The binder covers an acidic stretch of the target's surface, where a beta strand runs into a loop beside a hydrophobic pocket lined partly by a helix. The target is a dinitrogenase iron-molybdenum cofactor biosynthesis domain-containing protein from Chlamydiota, and the binder is a nanobody. Every structure and outcome here is computed, and none has been measured.

Target sequence: MKILVPSQGEDIISKIDNHFAKAKHFIFMDTDKDVWEIFENEFIHEKHSGDKIANKAKDLKIDTFIVKNIGPHAFDILTNQGIKIFYYEKGSIKDAISKLKKNELSQMFKANKKHGAILGED

Starting nanobody: EVQLVESGGGLVQPGRSLTLSCAASGFTVSSYEMGWYRQAPGKQRELVAAIRGSRTDYADSVKGRFTISRDNAKNSIYLQMNSLRPEDTALYYCAARILYFSGPELYWGQGTQVTVSS

Folding the sequences together gives this model.
């Protein structure tokens, strides 16, 4: 699995970020190679940053996101690309990935932020 | 803004030692792959040493003589250069590889000159 997770910090023991579009960092995990990387969110100060992040996911060959919150436009972009989205309320990214591997996270089939609630935060 | 500032270059005799420093700003050095590159006159820029997390990697020509290190408190990397040879003469660059959704970007310092001559 190639997983992206919005992160409050710069390592895999950092907590998941509440905000998909406004997270400064994302943690990438390749579970097959057991390697992880940090991505800088170059869209953090842009309008529709969540949509822009979601549009890059296919180019990065991401198949899975773990999020706390996601807006409807970003959700639709990801799911239209065949990318699965899982919910994690709080805790470390390492713990979230461990739970995903054990099928202990719920898959999301709809966004959990209302459309247009916060401009640029989808 | 990402900035990398090298220092510590100079003129030294063969067999002597130098330490290069690179102070980084605009990002955390421990988060990304950092490295030292060098460019001799008329040659292409080449990797000398890289550090990422606890892993280090060296060009074959410098193994056993050069050591890359990181000081997270000073947000800096270093290159300890021992047993210097005339062929180590080059402009030495600090580099950072920062990952963005749009792709990786390689940032460079201005370079510091190392000249090994009798």
């Amino acid at each position: 699995m190639k997983i992206l997770v919005p992160s409050q910090g710069e390592d895999i023991i950092s907590k998941i970020d509440n905000h998909f579009a406004k997270a400064k960092h994302f943690i990438f995990m390749d579970t097959d190679k057991d390697v992880w990387e940090i991505f800088e969110n170059e869209f953090i100060h842009e309008k529709h940053s969540g949509d822009k992040i979601a549009n890059k996911a296919k180019d990065l060959k991401i198949d899975t996101f773990i999020v706390k919150n996601i807006g409807p436009h970003a959700f639709d972009i990801l799911t239209n690309q065949g990318i699965k989205i899982f919910y994690y309320e709080k805790g470390s990214i390492k713990d979230a990935i461990s739970k995903l591997k054990k099928n202990e996270l719920s898959q999301m089939f709809k966004a959990n932020k209302k459309h247009g609630a916060i401009l640029g935060e989808d | 803004e990402v900035q990398l500032v090298e220092s510590g270059g100079g003129l030294v005799q063969p067999g002597r030692s130098l330490t290069l420093s690179c102070a980084a700003s605009g990002f955390t050095v421990s988060s990304y792959e950092m490295g030292w590159y060098r460019q001799a006159p008329g040659k292409q820029r080449e990797l000398v040493a890289a550090i990422r997390g606890s892993r280090t990697d060296y060009a074959d020509s410098v193994k056993g003589r050069f050591t890359i290190s990181r000081d997270n408190a000073k947000n800096s990397i270093y290159l300890q250069m021992n047993s210097l040879r005339p062929e180590d003469t080059a402009l030495y660059y600090c580099a950072a590889r920062i990952l963005y959704f749009s792709g990786p970007e390689l940032y460079w310092g201005q370079g510091t000159q190392v000249t090994v001559s009798s």

Residues are numbered sequentially along each chain, without an antibody numbering scheme. All changes are in the binder, and each mutant is made from and compared with the working design, the best so far.

Binder S31, in CDR1, hydrogen-bonds to target E10. L99, in CDR3, rests against target E37 and F39 and pairs backbones with E40. Do S31→G and L99→N improve binding?

Result: Yes, predicted binding goes up, and this becomes the working design. G31 only grazes the target, while N99 keeps the backbone pairing and adds hydrogen bonds to target E37 and the I38 backbone. Binder T28 and Y32 gain hydrogen bonds to target E10, and binder I98 now meets target E40. Either change could be responsible.

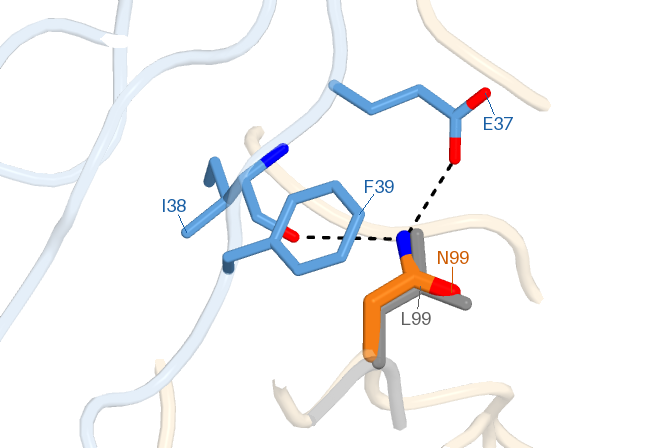
L99→N beside target E37, I38 and F39, with the old side chain gray, the new one orange and target residues blue. Each close-up shows one of several predicted models, with close polar atoms joined by dashes; only those that persist from model to model count as bonds in the text.

Binder R52, in CDR2, forms a salt bridge with target E37, N99 bonds along the target strand, and Y100 lies against target E40 and E42. Might R52→F, N99→Y and Y100→R weaken binding?

Result: Yes, much poorer binding is expected. No reliable binding arrangement emerges. Losing both polar links to target E37 may contribute.

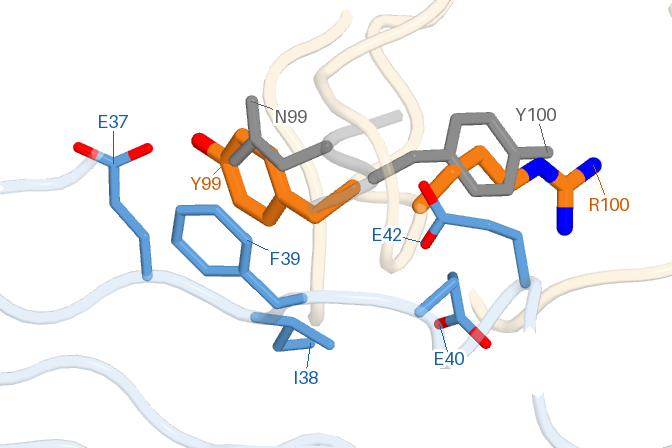
N99→Y and Y100→R, overlaid on the earlier pose beside target E37, F39, E40 and E42.

Judge N99→Y and Y100→R alone, replacing the same contacts with the target strand and E42: does binding drop?

Result: Yes, predicted binding drops. The nanobody docks differently, with Y99 against target W36 and R100 reaching target K33, D34 and W36. The loss is milder than in the previous mutant, suggesting that R52→F does additional harm.

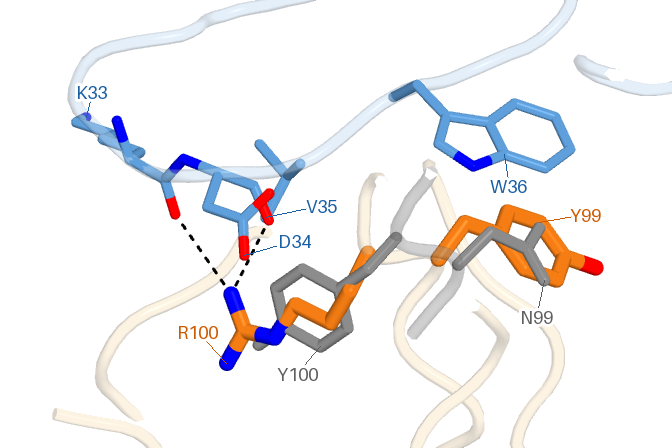
Y100→R and N99→Y near target K33, D34 and W36, with the old binder overlaid on the new pose.

Binder G31 brushes target E10 and I38, and R52 pairs with target E37. Do G31→A and R52→K improve binding?

Result: No, predicted binding stays about the same, and neither change is kept. K52 preserves the salt bridge and A31 settles against target E10 and I38. Binder T28 and Y32 each lose a bond to target E10, and I98 leaves target E40, perhaps offsetting the new packing.

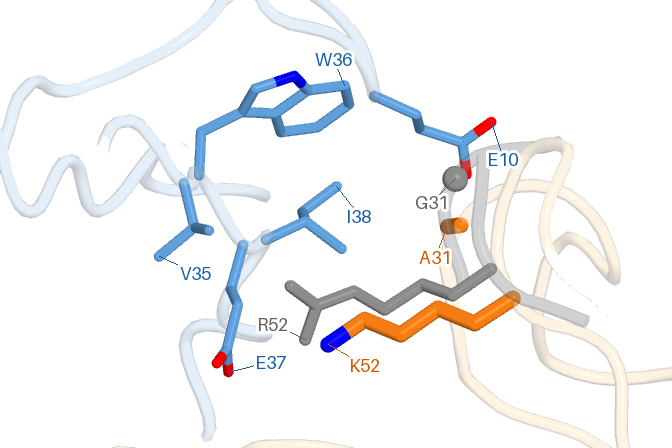
G31→A and R52→K beside target E10, E37 and I38.

Binder F101 fills the pocket formed by target L4, F26, F39, F43, I53 and their neighbours, while N99 bonds to target E37, I38 and E40. Might N99→Y with F101→E bind more poorly?

Result: Yes, far poorer binding is expected. The nanobody cannot be placed with confidence. Burying a carboxylate among hydrophobic side chains is probably costly, though Y99 may share the blame.

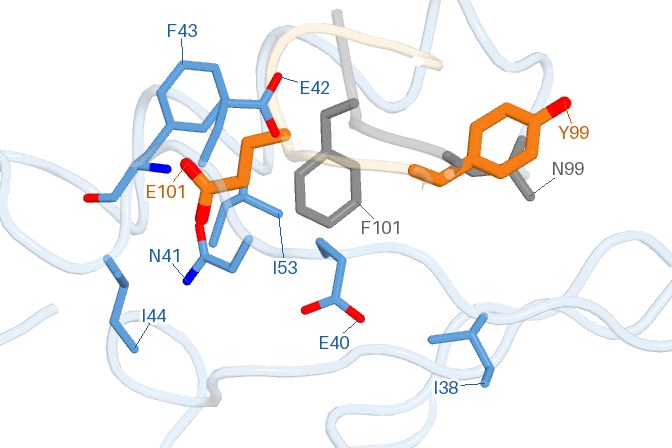
F101→E and N99→Y, overlaid on the earlier pose near target I38, F43 and I53.

Binder T28 hydrogen-bonds to target E10 through both side chain and backbone, and F101 occupies the pocket. With T28→V and F101→M, does binding drop?

Result: Yes, modelled binding drops sharply, leaving no dependable pose. Valine lacks threonine's hydroxyl, and methionine, though hydrophobic, lacks a rigid ring. Either loss could matter.

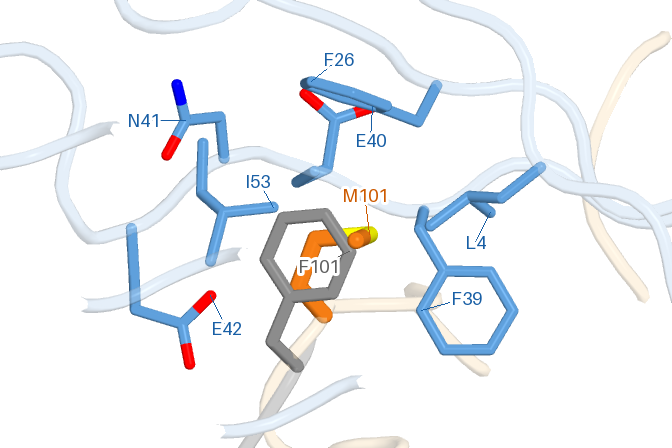
F101→M, overlaid on the earlier pose among target L4, F26, F39 and I53.

Next to pocket-bound F101, binder S102 hydrogen-bonds to target E42, while T28 holds target E10. Do T28→K, F101→V and S102→E strengthen binding?

Result: No, the mutant is predicted to bind far worse, and its placement is uncertain. Valine probably underfills the pocket, and glutamate may repel target E42.

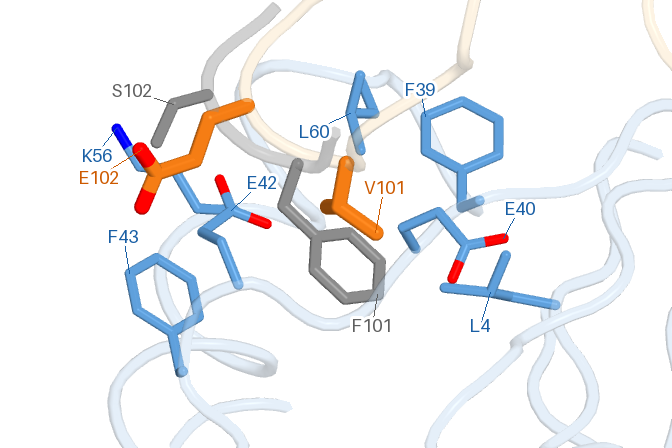
F101→V and S102→E, overlaid on the earlier pose near target F39, E42 and F43.

Might R52→G and F101→L, replacing the partner of target E37 and the ring in the pocket, weaken binding?

Result: Yes, poorer binding is expected. G52 makes no lasting contact. L101 stays in the pocket but no longer reaches target L4 or N41, and some contacts with target E10 and E40 also disappear. Both the missing salt bridge and the reduced packing may count.

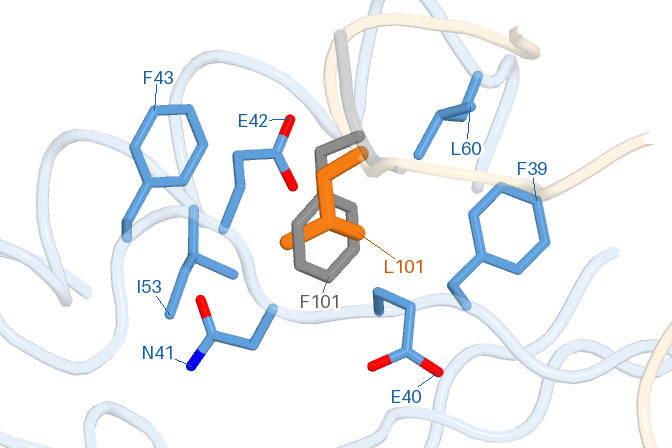
F101→L among target F39, F43, I53 and L60.

Binder Y32 hydrogen-bonds to target E10 and E40 and leans on I38. F101 sits in the pocket, with S102 bonded to target E42. Judge Y32→Q, F101→W and S102→L: does binding drop?

Result: Yes, predicted binding falls steeply, with no trustworthy complex. Tryptophan may be too large for the pocket, but the loss of the Y32 ring and the S102 hydroxyl prevents singling it out.

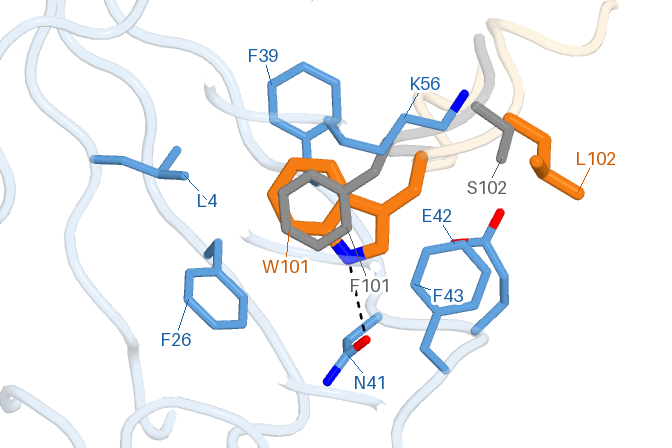
F101→W and S102→L near target F26, F39, E42 and F43.

Binder T28 bonds to target E10, G31 skims target E10 and I38, and S102 bonds to target E42. Do T28→I, G31→A and S102→R improve binding?

Result: No, computed binding is much worse, and no clear pose emerges. A31 is tolerated alongside K52, so suspicion falls more on the hydroxyls removed at 28 and 102.

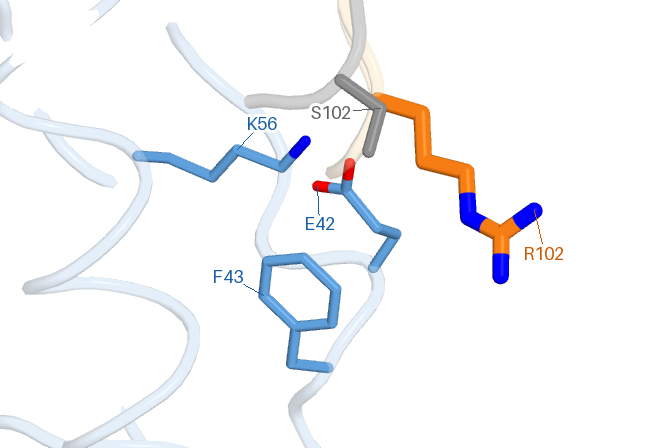
S102→R, overlaid on the earlier pose beside target E42, F43 and K56.

The side chain of binder N99 bonds to target E37 and I38, and that of S102 to target E42. Might N99→P with S102→R bind more poorly?

Result: Yes, weaker binding is expected. P99 stays against the strand without asparagine's side-chain bonds. R102 gains a salt bridge to target E46 but lacks serine's side-chain bond to E42, and binder Y32 loses its bond to target E10. The new charge pair apparently cannot cover the losses.

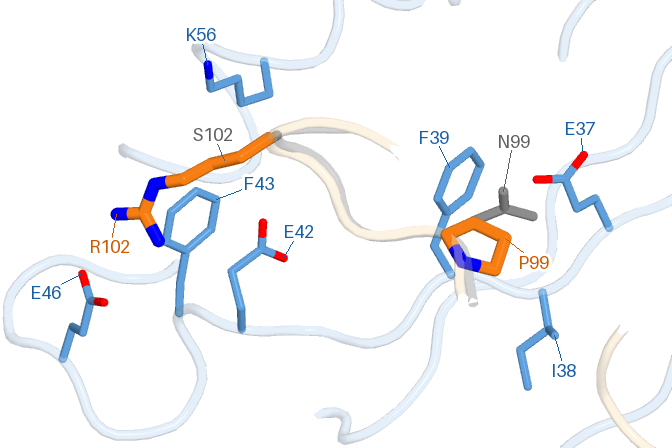
N99→P and S102→R beside target E37, F39, E42 and E46.

Judge R52→F with F101→L, again replacing the salt bridge to target E37 and the ring in the pocket: does binding drop?

Result: Yes, predicted binding drops greatly. The pose shifts, with F52 against target E37 and L101 in the pocket, and contacts with target E10, I38 and E40 are lost. Only position 52 distinguishes this from the less damaging G52 mutant, so a bulky ring there seems worse than no side chain.

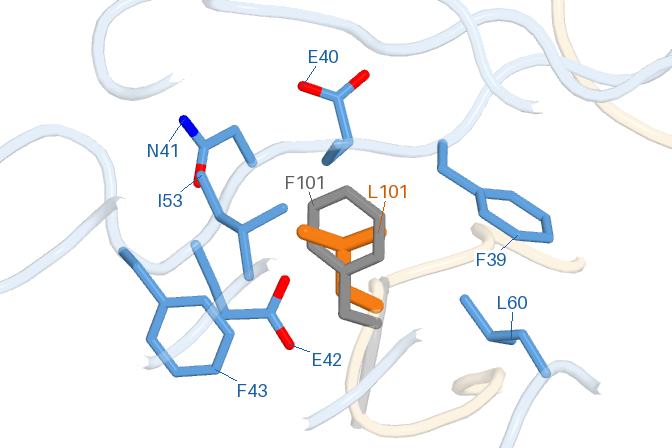
F101→L beside target F39, F43 and I53.

Binder F27 lightly touches target E10, T28 bonds to it, and I98 rests on target E40. Do F27→N, T28→N and I98→N improve binding?

Result: No, the mutant is modelled to bind worse. It adopts another pose in which none of these asparagines holds a steady contact. Simply offering polar groups to an acidic surface appears insufficient.

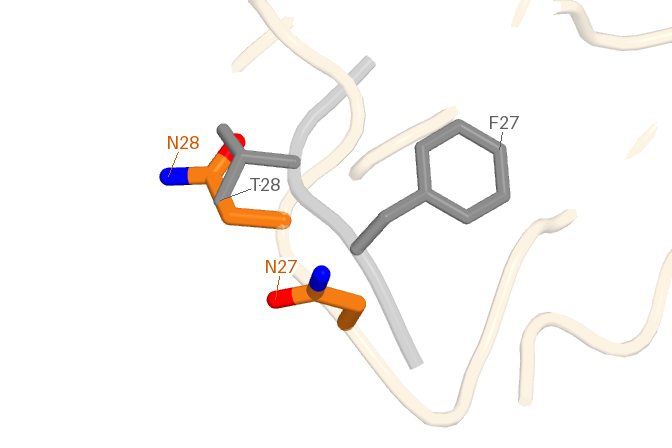
T28→N and F27→N, with the old binder overlaid on the new pose and no target residue near enough to draw.

Might N99→I and S102→Y, replacing side chains that bond to target E37, I38 and E42, weaken binding?

Result: Yes, poorer binding is expected. I99 lies against target E37 and F39, and Y102 against target E42. Their backbone bonds survive, but binder T28 and Y32 each lose a bond to target E10. Packing may not repay the combined loss of hydrogen bonds.

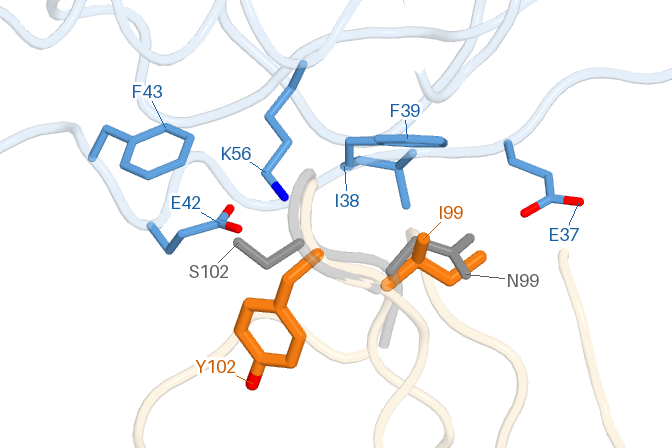
N99→I and S102→Y beside target E37, F39 and E42.

Binder F27 just reaches target E10, and Y100 lies across target E40 and E42. With F27→K and Y100→E, does binding drop?

Result: Yes, computed binding drops. The nanobody relocates, bringing K27 to target K33 and V35 and leaving E100 near the similarly charged target D34. Repulsion from target E40 and E42 may disfavor the original pose.

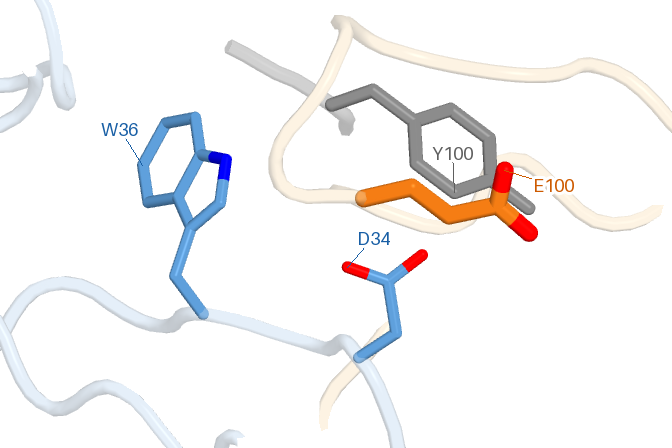
Y100→E near target D34 and W36, with the old binder overlaid on the new pose.

Binder R52 and N99 both engage target E37, while Y100 covers target E40 and E42. Do R52→F, N99→F and Y100→G strengthen binding?

Result: No, predicted binding is far worse, with no convincing placement. Target E37 loses its polar partners and glycine cannot replace tyrosine's packing, which together may explain the fall.

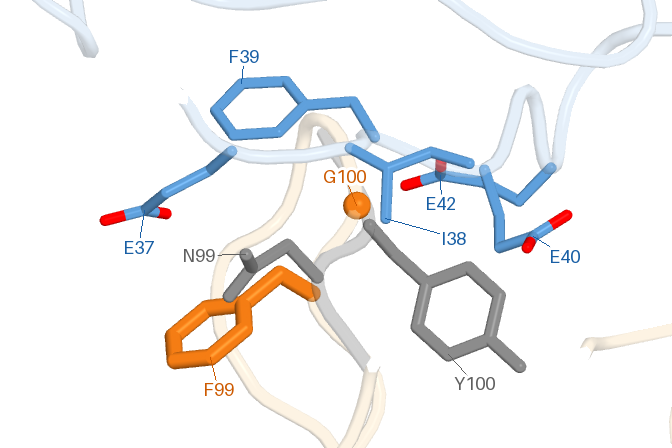
N99→F and Y100→G beside target E37, F39, E40 and E42.

Binder I98 touches target E40, N99 bonds along the target strand, and L106 has no persistent contact. Might I98→Y, N99→L and L106→I weaken binding?

Result: No, the mutant is predicted to bind better and becomes the working design. Y98 lies against target E40, and binder Y32 gains packing against target E10. The restored L99 rests on target E37 and F39 and keeps the backbone pairing, so asparagine's side-chain bonds appear dispensable. Tyrosine's broader face may help, but its effect is not isolated.

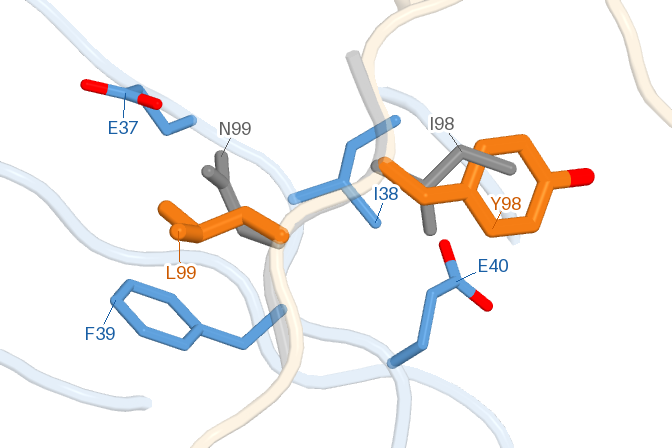
N99→L and I98→Y beside target E37, F39 and E40.

Binder Y32 packs against and hydrogen-bonds to target E10 and E40, and Y100 rests on target E40 and E42. Judge Y32→R with Y100→R: does binding drop?

Result: Yes, predicted binding drops, even though R32 forms salt bridges with target E10 and E40. R100 touches only target E42. Exposed charge pairs compete with water and may be worth less here than tyrosine packing.

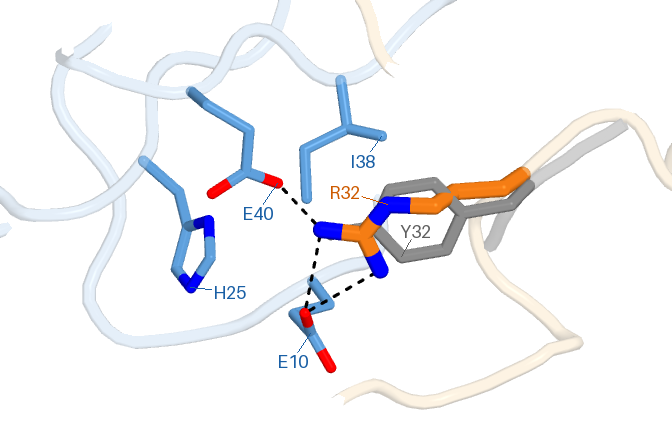
Y32→R among target E10, H25, I38 and E40.

Neither binder G53, in CDR2, nor E105, in CDR3, makes a steady contact with the target. Do G53→L and E105→K improve binding?

Result: Yes, predicted binding goes up, and both changes are kept. L53 reaches target W36, and neighbouring R52 re-forms its salt bridge with target E37. The added hydrophobic contact is a plausible cause. K105 has no steady contact, though reversing its charge could suit this acidic surface from a distance.

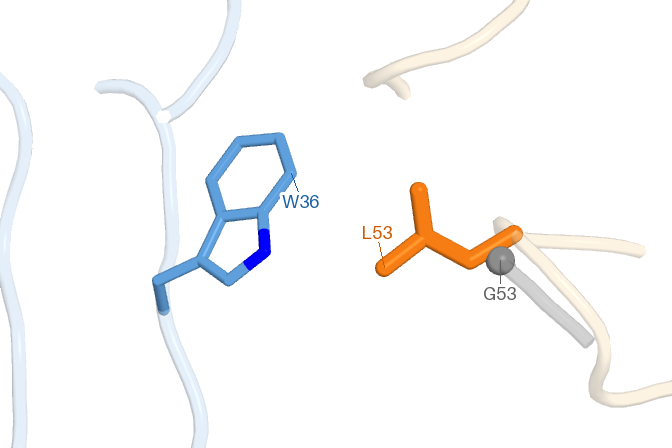
G53→L beside target W36.

This mutant is the best design overall and is predicted to bind far better than the starting nanobody. It carries S31→G, G53→L, I98→Y, E105→K and L106→I, with leucine back at 99.

Final nanobody: EVQLVESGGGLVQPGRSLTLSCAASGFTVSGYEMGWYRQAPGKQRELVAAIRLSRTDYADSVKGRFTISRDNAKNSIYLQMNSLRPEDTALYYCAARYLYFSGPKIYWGQGTQVTVSS

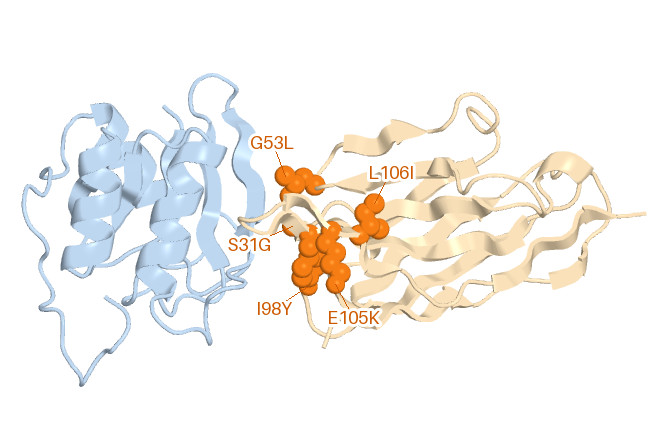
The final complex, with the target pale blue, the binder pale orange and side chains that differ from the start as orange spheres.

The predictions favor a binder whose CDR3 pairs its backbone with target E40 and E42 and places phenylalanine 101 in the hydrophobic pocket. Around that anchor, they favor tyrosines at 32, 98 and 100 against the target's glutamates, and small hydroxyl side chains at 28 and 102 for target E10 and E42. Position 99 accepts leucine or asparagine. CDR2 fares best with a positive side chain at 52 for target E37 and leucine at 53 for target W36.

The predictions argue against replacing F101, putting aromatic rings at 52 or 99, adding acidic residues at 100 to 102, or trading the interface tyrosines for arginine merely to match charge. Because every mutant combines changes, most of these preferences are inferred from combinations.